# Fitting a Minibinder to an Archaeal Zinc Ribbon Protein

The surface our binder covers is mostly helices and loops, with hydrophobic side chains lying among charged and polar ones. It belongs to an archaeal PF0610-like rubredoxin-like zinc beta-ribbon domain-containing protein.

Target: MTRCRDIIELLSKQAMTLRELAEWFHADTKELLIDLEHISQIIKPGKLVMDPSVCRTCGYVFKDRENRRRPSKCPKCKAEKVSEPVFSIEI

Starting design, a helical minibinder of 69 residues: MEEIKRELEIASRELEKAQEELKILRRLIAKNAGDPRLYDILEKEKREVMQIFLFLFKLIKDLEEILNQ

Here is the predicted structure of the unmutated complex.
Amino acid sequence: MTRCRDIIELLSKQAMTLRELAEWFHADTKELLIDLEHISQIIKPGKLVMDPSVCRTCGYVFKDRENRRRPSKCPKCKAEKVSEPVFSIEI
Amino acid sequence: MEEIKRELEIASRELEKAQEELKILRRLIAKNAGDPRLYDILEKEKREVMQIFLFLFKLIKDLEEILNQ
Repeated sequence: MTRCRDIIELLSKQAMTLRELAEWFHADTKELLIDLEHISQIIKPGKLVMDPSVCRTCGYVFKDRENRRRPSKCPKCKAEKVSEPVFSIEI
Repeated sequence: MEEIKRELEIASRELEKAQEELKILRRLIAKNAGDPRLYDILEKEKREVMQIFLFLFKLIKDLEEILNQ
């Protein structure tokens, strides 16, 4: 897929959120989530890195979350100020 | 195509500069996530530099394509 190759090249040069990727490619976030999952499988030994979301109110880090979508609510303090996860590709 | 090669070199240097600025901004945003005013200022700056980075990313790809014809 041409878009998958472009995502790989872009994320190898710059960390980006799902929203930033969607704006650049004029694509639905659902489509990009599928692309990211496919990319994570095919780029080995390279790695798709996800810097986790953080609650901006209490600092809770969503560190063991497999879901690549932005969480809507912090489980600790119930605030909705949760940062977007940031994706990059190493190697 | 001497001019296109020169433009590619300039764009590549500017891309690297934007990459470094984004790296710094990401660290500052993470460090200051508890300060809503500074967080918003830094996020706005990051969006502006990201637009510059993406413009340069596309420009470089276009220039490379011309050179390969």

Every structure and binding outcome here comes from computation, not experiment. Mutations are always in the binder, and each mutant is compared with the current lead, initially the starting design.

## 1. Leu22Ala and Phe53Ile

Problem: Would Leu22Ala with Phe53Ile tighten or loosen the grip on the target?

Solution: Loosen it, by prediction. In the first helix, Ala22 nearly loses leucine's contact with target Gln14. In the second, Phe53 lies against target Leu10, Lys13 and Gln14, whereas isoleucine keeps only Gln14. The binder shifts, probably because smaller side chains underfill the interface.

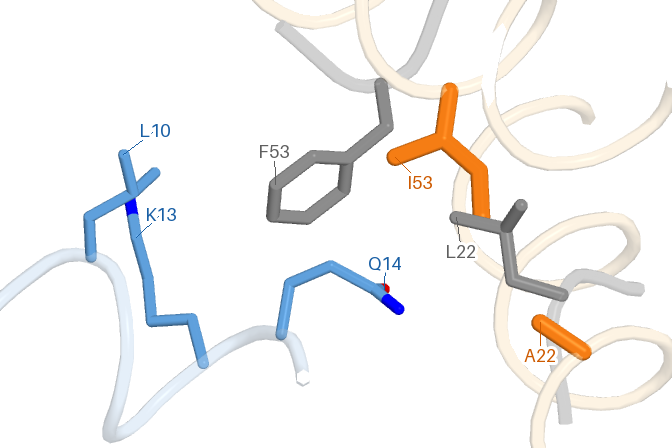
Phe53Ile and Leu22Ala by target Leu10, Lys13 and Gln14, with old side chains gray, new ones orange and target residues blue. Dashes in these pictures mark polar contacts in a single prediction; the description keeps to bonds found in a majority of the models.

## 2. Ala33Asp and Phe53Asn

Problem: Might the Ala33Asp, Phe53Asn mutant bind more poorly?

Solution: Yes, far poorer binding is expected, with no reliable placement on the target. Loop residue Ala33 only grazes target Arg56, so the likelier cause is polar asparagine replacing the ring against target Leu10.

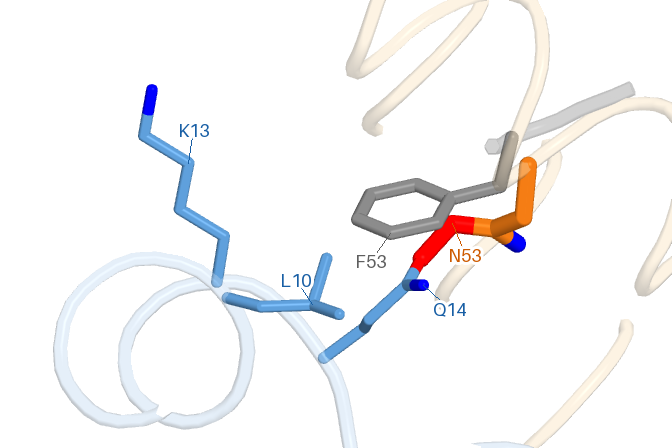
Phe53Asn by target Leu10, Lys13 and Gln14.

## 3. Gln19His and Phe53Met

Problem: Do Gln19His and Phe53Met make a better or a worse binder?

Solution: A far worse one, in prediction, and its position is uncertain. First-helix Gln19 hydrogen-bonds to the backbone of target Lys13. Histidine may miss that bond, and flexible methionine may substitute poorly for a flat ring.

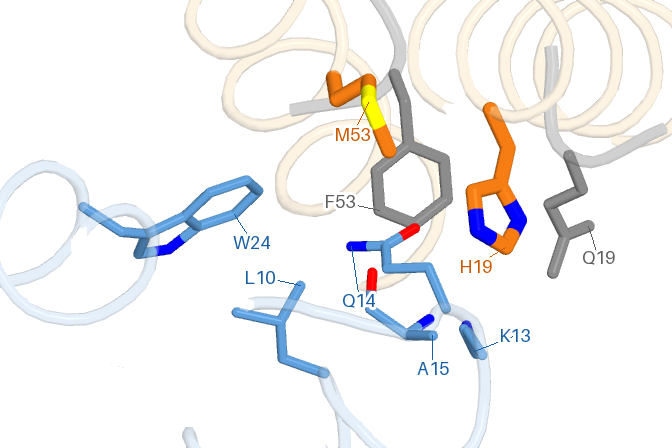
Phe53Met and Gln19His by target Leu10, Lys13 and Gln14.

## 4. Met50Gln and Lys61Glu

Problem: Are Met50Gln and Lys61Glu likely to make the binder stickier?

Solution: No, it is predicted to be much less sticky, and docks unconvincingly. In the second helix, Met50 rests on target Gln14 and Met16, while Lys61 pairs with target Asp6 and Glu9. Glutamine is less hydrophobic, and glutamate probably repels those acids.

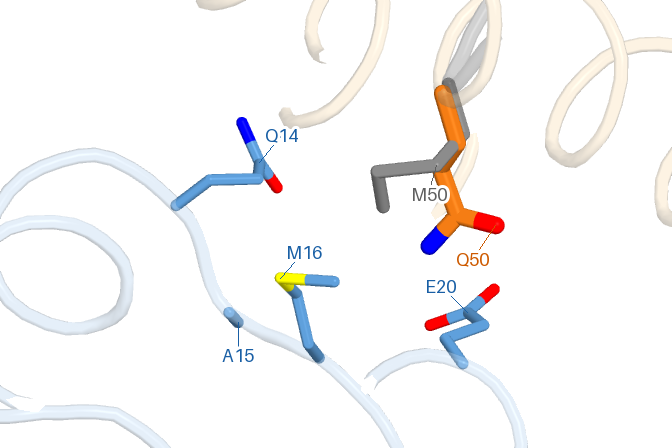
Met50Gln, overlaid on the earlier pose, by target Gln14 and Met16.

## 5. Gln19Arg and Glu43Met

Problem: If we introduce Gln19Arg and Glu43Met, should we expect improvement?

Solution: No, expect a steep decline, with no dependable binding geometry. Glu43, in the second helix, has no lasting target contact. Suspicion falls on arginine, which may forfeit the backbone bond and brings positive charge near target Lys13.

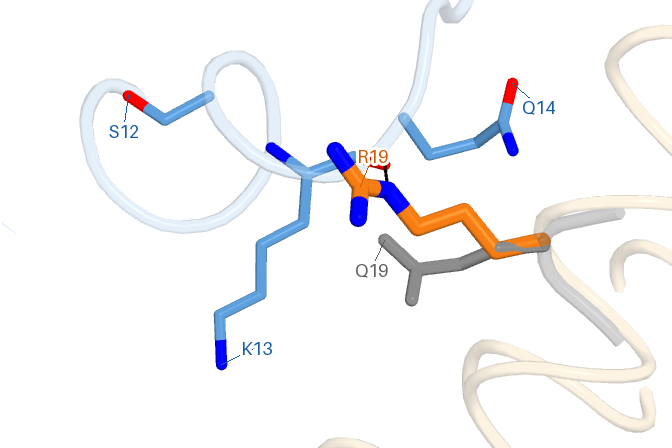
Gln19Arg by target Ser12, Lys13 and Gln14.

## 6. Arg26Ala and Leu54Tyr

Problem: Would Arg26Ala with Leu54Tyr tighten or loosen the grip?

Solution: Loosen it greatly in the model, leaving the placement unresolved. First-helix Arg26 hydrogen-bonds to target Gln14 and touches target Ala15; alanine cannot supply that bond. Second-helix Leu54 nestles among target Leu10, Met16 and Trp24, where tyrosine may be too bulky.

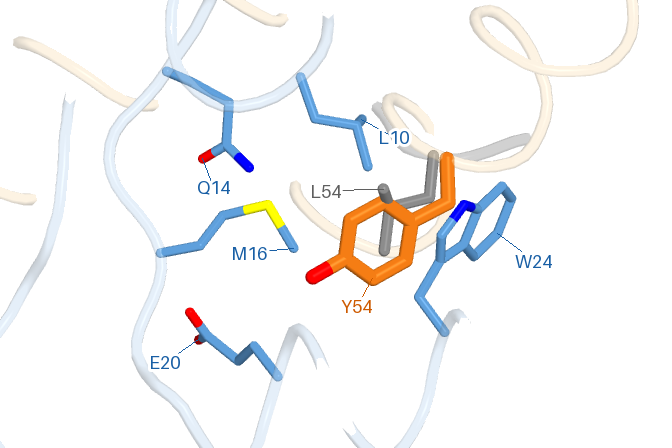
Leu54Tyr by target Leu10, Met16 and Trp24.

## 7. Ala33Leu and Phe57Leu

Problem: Might the Ala33Leu, Phe57Leu mutant bind more poorly?

Solution: Yes, poorer binding is expected. Second-helix Phe57 covers target Glu9, Leu10 and Lys13, but leucine reaches only Lys13, and binder Phe53 also loses Leu10. These losses apparently outweigh Leu33's new packing against target Val54 and Arg56.

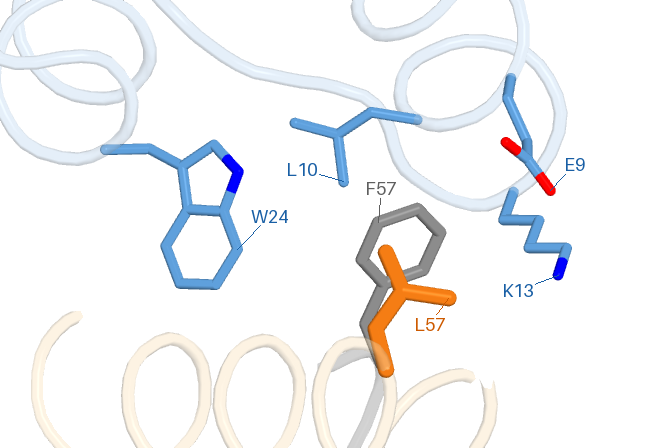
Phe57Leu by target Glu9, Leu10 and Lys13.

## 8. Glu43Met and Phe57Tyr

Problem: Do Glu43Met and Phe57Tyr make a better or a worse binder?

Solution: A better one, by prediction, and it becomes the current lead. Tyr57 keeps target Leu10 and Lys13 and trades Glu9 for Trp24, while position 43 still lacks steady contact. Aromatic packing may explain the gain, though neither mutation is tested alone.

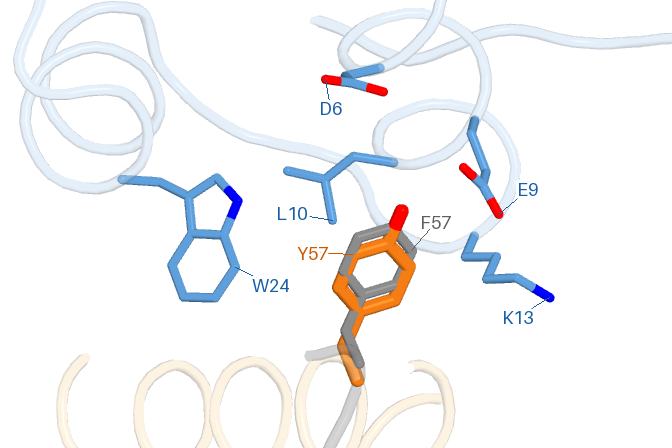
Phe57Tyr by target Glu9, Leu10, Lys13 and Trp24.

## 9. Tyr39Phe and Leu54Asn

Problem: Are Tyr39Phe and Leu54Asn likely to make the binder stickier?

Solution: No, expect it to be far less sticky, with no settled arrangement. Second-helix Tyr39 leans on target Arg56, and phenylalanine preserves its ring. Asparagine seems costlier, putting an amide where leucine meets a hydrophobic patch.

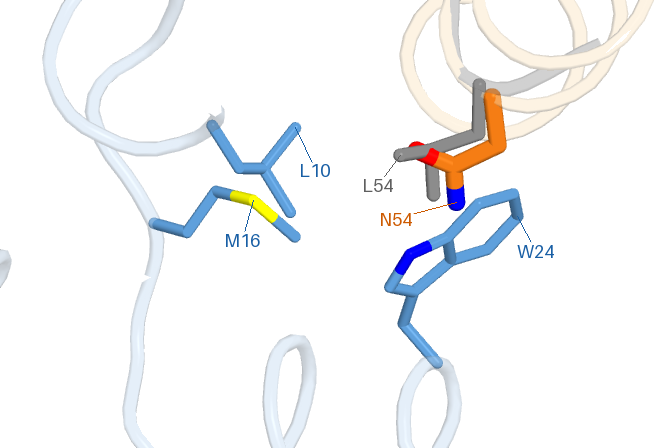
Leu54Asn, overlaid on the earlier pose, by target Leu10, Met16 and Trp24.

## 10. Glu2Ser and Gly34Ser

Problem: If we introduce Glu2Ser and Gly34Ser, should we expect improvement?

Solution: Yes, improvement is expected, and both join the current lead. Position 2 has no steady target contact either way. Gly34 grazes target Arg56, while serine brushes the stretch from Cys55 to Gly59. The benefit may be indirect: binder Ala33 now meets target Val54, and binder Asp40 pairs with target Arg56.

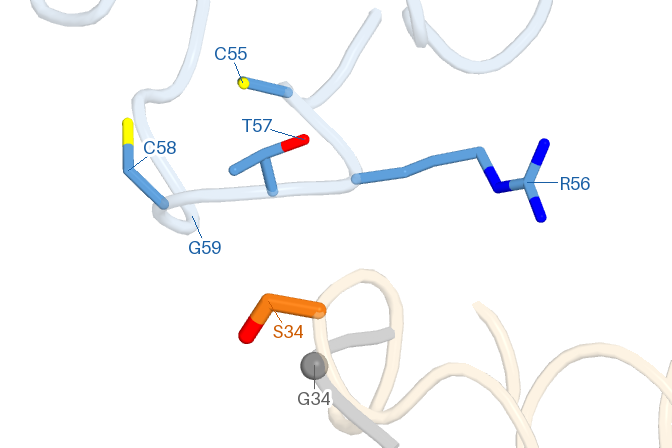
Gly34Ser by target Cys55 through Gly59.

## 11. Leu54Ile and Tyr57Arg

Problem: Would Leu54Ile with Tyr57Arg tighten or loosen the grip?

Solution: Loosen it sharply, the model suggests, with no trustworthy docking. Arginine removes the ring against target Leu10, Lys13 and Trp24, and isoleucine's branching may fit target Met16 and Trp24 less well than leucine's.

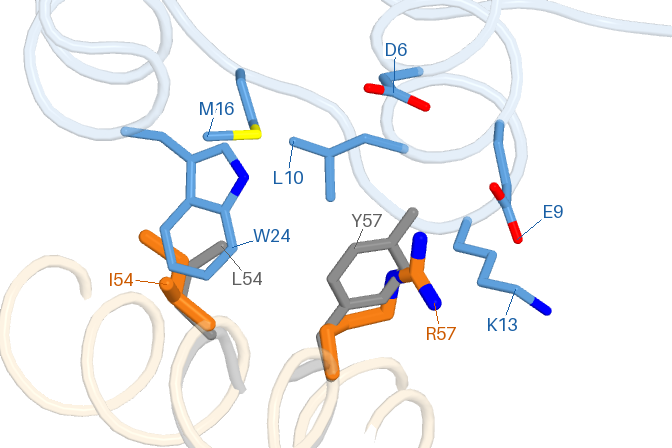
Tyr57Arg and Leu54Ile, overlaid on the earlier pose, by target Leu10, Lys13, Met16 and Trp24.

## 12. Tyr39Phe and Phe53Arg

Problem: Might the Tyr39Phe, Phe53Arg mutant bind more poorly?

Solution: Yes, much poorer binding is expected, and the placement is doubtful. Arginine probably suits neither oily target Leu10 nor positive target Lys13. Losing Tyr39's hydroxyl near target Arg56 could also contribute.

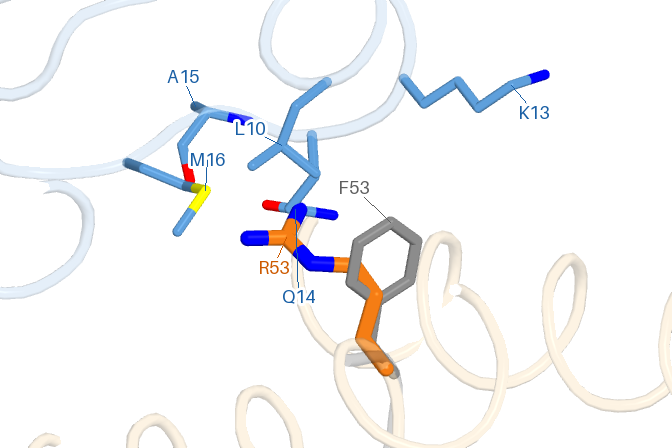
Phe53Arg, overlaid on the earlier pose, by target Leu10, Lys13 and Gln14.

## 13. Arg26Lys and Tyr57Lys

Problem: Do Arg26Lys and Tyr57Lys make a better or a worse binder?

Solution: A far worse one, as computed, with no clear binding mode. In the current lead, Arg26 touches target Ala15 and pairs with target Asp51. Lysine preserves that charge, but at 57 it replaces aromatic packing with a charge that target Lys13 may repel.

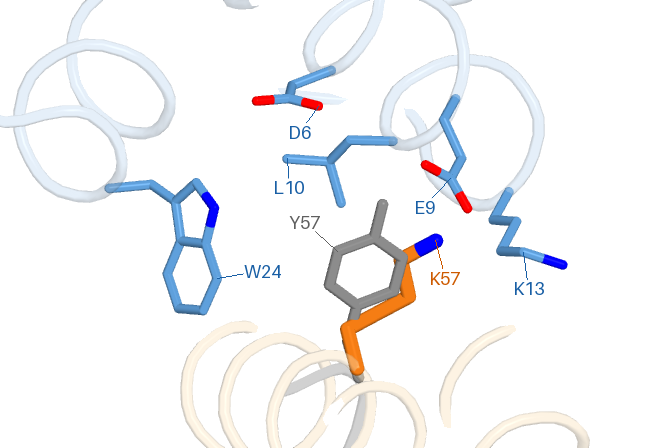
Tyr57Lys, overlaid on the earlier pose, by target Leu10, Lys13 and Trp24.

## 14. Leu22Ile and Ala33Gly

Problem: Are Leu22Ile and Ala33Gly likely to make the binder stickier?

Solution: No, predicted binding is about the same, so neither is kept. Isoleucine retains target Gln14. Glycine trades packing on target Val54 for a backbone hydrogen bond to target Arg56, which loses its salt bridge with binder Asp40. Even with extra packing elsewhere, the changes seem to cancel.

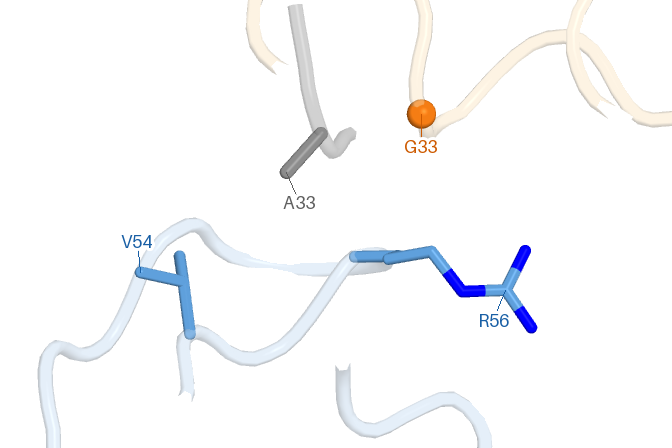
Ala33Gly by target Val54 and Arg56.

## 15. Arg26Ala and Met50Phe

Problem: If we introduce Arg26Ala and Met50Phe, should we expect improvement?

Solution: No, expect a large decline and an ill-defined complex. Alanine cannot pair with target Asp51, and rigid phenylalanine may crowd target Gln14 where methionine can bend.

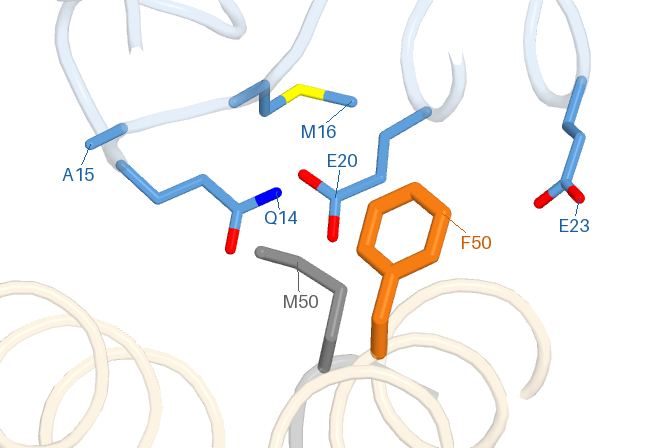
Met50Phe by target Gln14, Ala15 and Met16.

## 16. Leu22Phe and Leu54Tyr

Problem: Would Leu22Phe with Leu54Tyr tighten or loosen the grip?

Solution: Loosen it severely, by prediction, with no convincing fit. Leu22 sits against target Gln14, and Leu54 against target Met16 and Trp24. Either site may lack room for a ring.

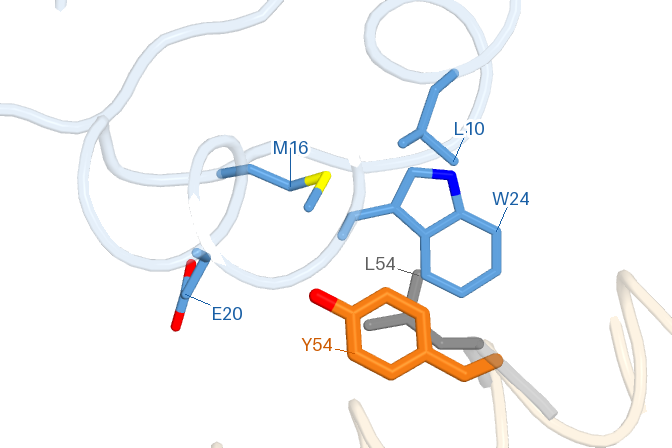
Leu54Tyr by target Leu10, Met16 and Trp24.

## 17. Ala33Phe and Leu54Phe

Problem: Might the Ala33Phe, Leu54Phe mutant bind more poorly?

Solution: Yes, far poorer binding is expected. Phe33 reaches beyond target Val54 to Arg56 and Ser83, and Phe54 retains target Met16 and Trp24. Yet the binder shifts, losing salt bridges to target Asp51 and Arg56 and Phe53's contact with target Lys13. Added bulk plausibly displaces it.

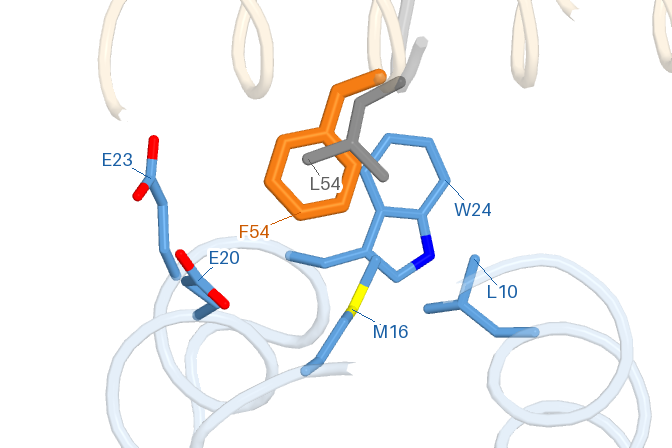
Leu54Phe by target Leu10, Met16 and Trp24.

## 18. Glu20Arg and Pro36Asp

Problem: Do Glu20Arg and Pro36Asp make a better or a worse binder?

Solution: A better one, in prediction, and both enter the current lead. Unlike proline, Asp36, early in the second helix, engages the target, forming salt bridges with its Arg56 and Lys81. Binder Asp40 releases Arg56, binder Ala33 leaves target Val54 to hydrogen-bond with that arginine, and binder Arg26 returns from target Asp51 to Gln14. Charge pairing probably helps, though binder position 20, without steady contact before or after, could matter too.

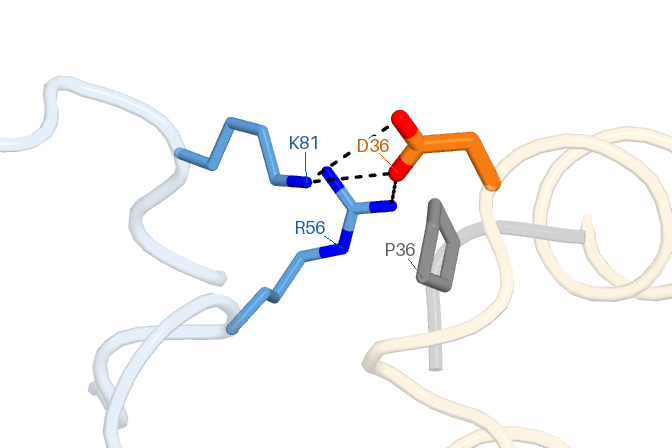
Pro36Asp by target Arg56 and Lys81.

## 19. Gln19Asn and Phe53Ile

Problem: Are Gln19Asn and Phe53Ile likely to make the binder stickier?

Solution: No, it is modelled as much less sticky. Both new side chains merely skim target Gln14. The backbone bond to target Lys13 and the ring's packing are gone, suggesting that reach matters as well as chemistry.

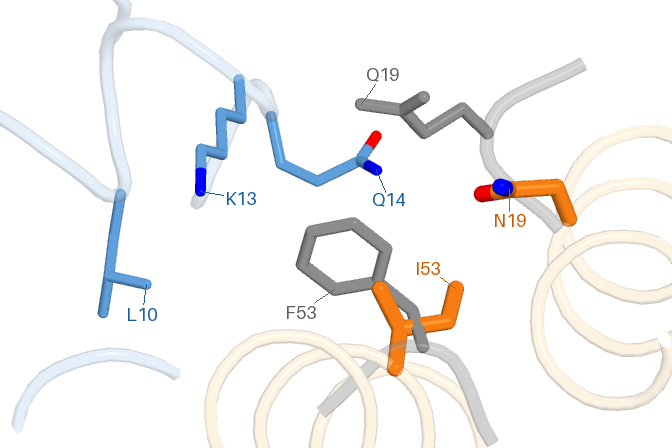
Phe53Ile and Gln19Asn by target Leu10, Lys13 and Gln14.

## What this target wants

The best design is mutant 18, carrying Glu2Ser, Glu20Arg, Gly34Ser, Pro36Asp, Glu43Met and Phe57Tyr. It is predicted to bind far better than the start, with a confidently modelled interface.

Final design: MSEIKRELEIASRELEKAQRELKILRRLIAKNASDDRLYDILMKEKREVMQIFLFLYKLIKDLEEILNQ

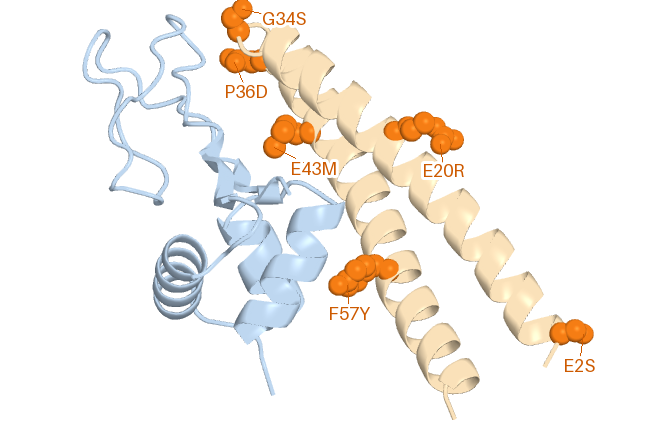
The final complex, target pale blue and binder pale orange, with side chains that differ from the start as orange spheres.

The predictions favor a hydrophobic face over target Leu10, Met16 and Trp24: flexible Met50, aromatic Phe53, snug Leu54 and aromatic Tyr57. Beside it, they favor Gln19 and Arg26 hydrogen-bonding to the target's Lys13 backbone and Gln14, with leucine or isoleucine at binder position 22.

At the rim, they favor complementary charges: Asp36 for target Arg56 and Lys81, Lys46 for target Glu20, and Lys61 for target Glu9. Binder Ala33 and Tyr39 add packing against target Arg56, as Lys58 does against target Trp24.

Because mutations come in pairs, individual blame remains an inference. Still, the predictions argue against removing the binder's rings at 53 or 57, replacing Gln19 or Met50, making position 54 bulkier or polar, trimming Arg26, or reversing the charge at 61.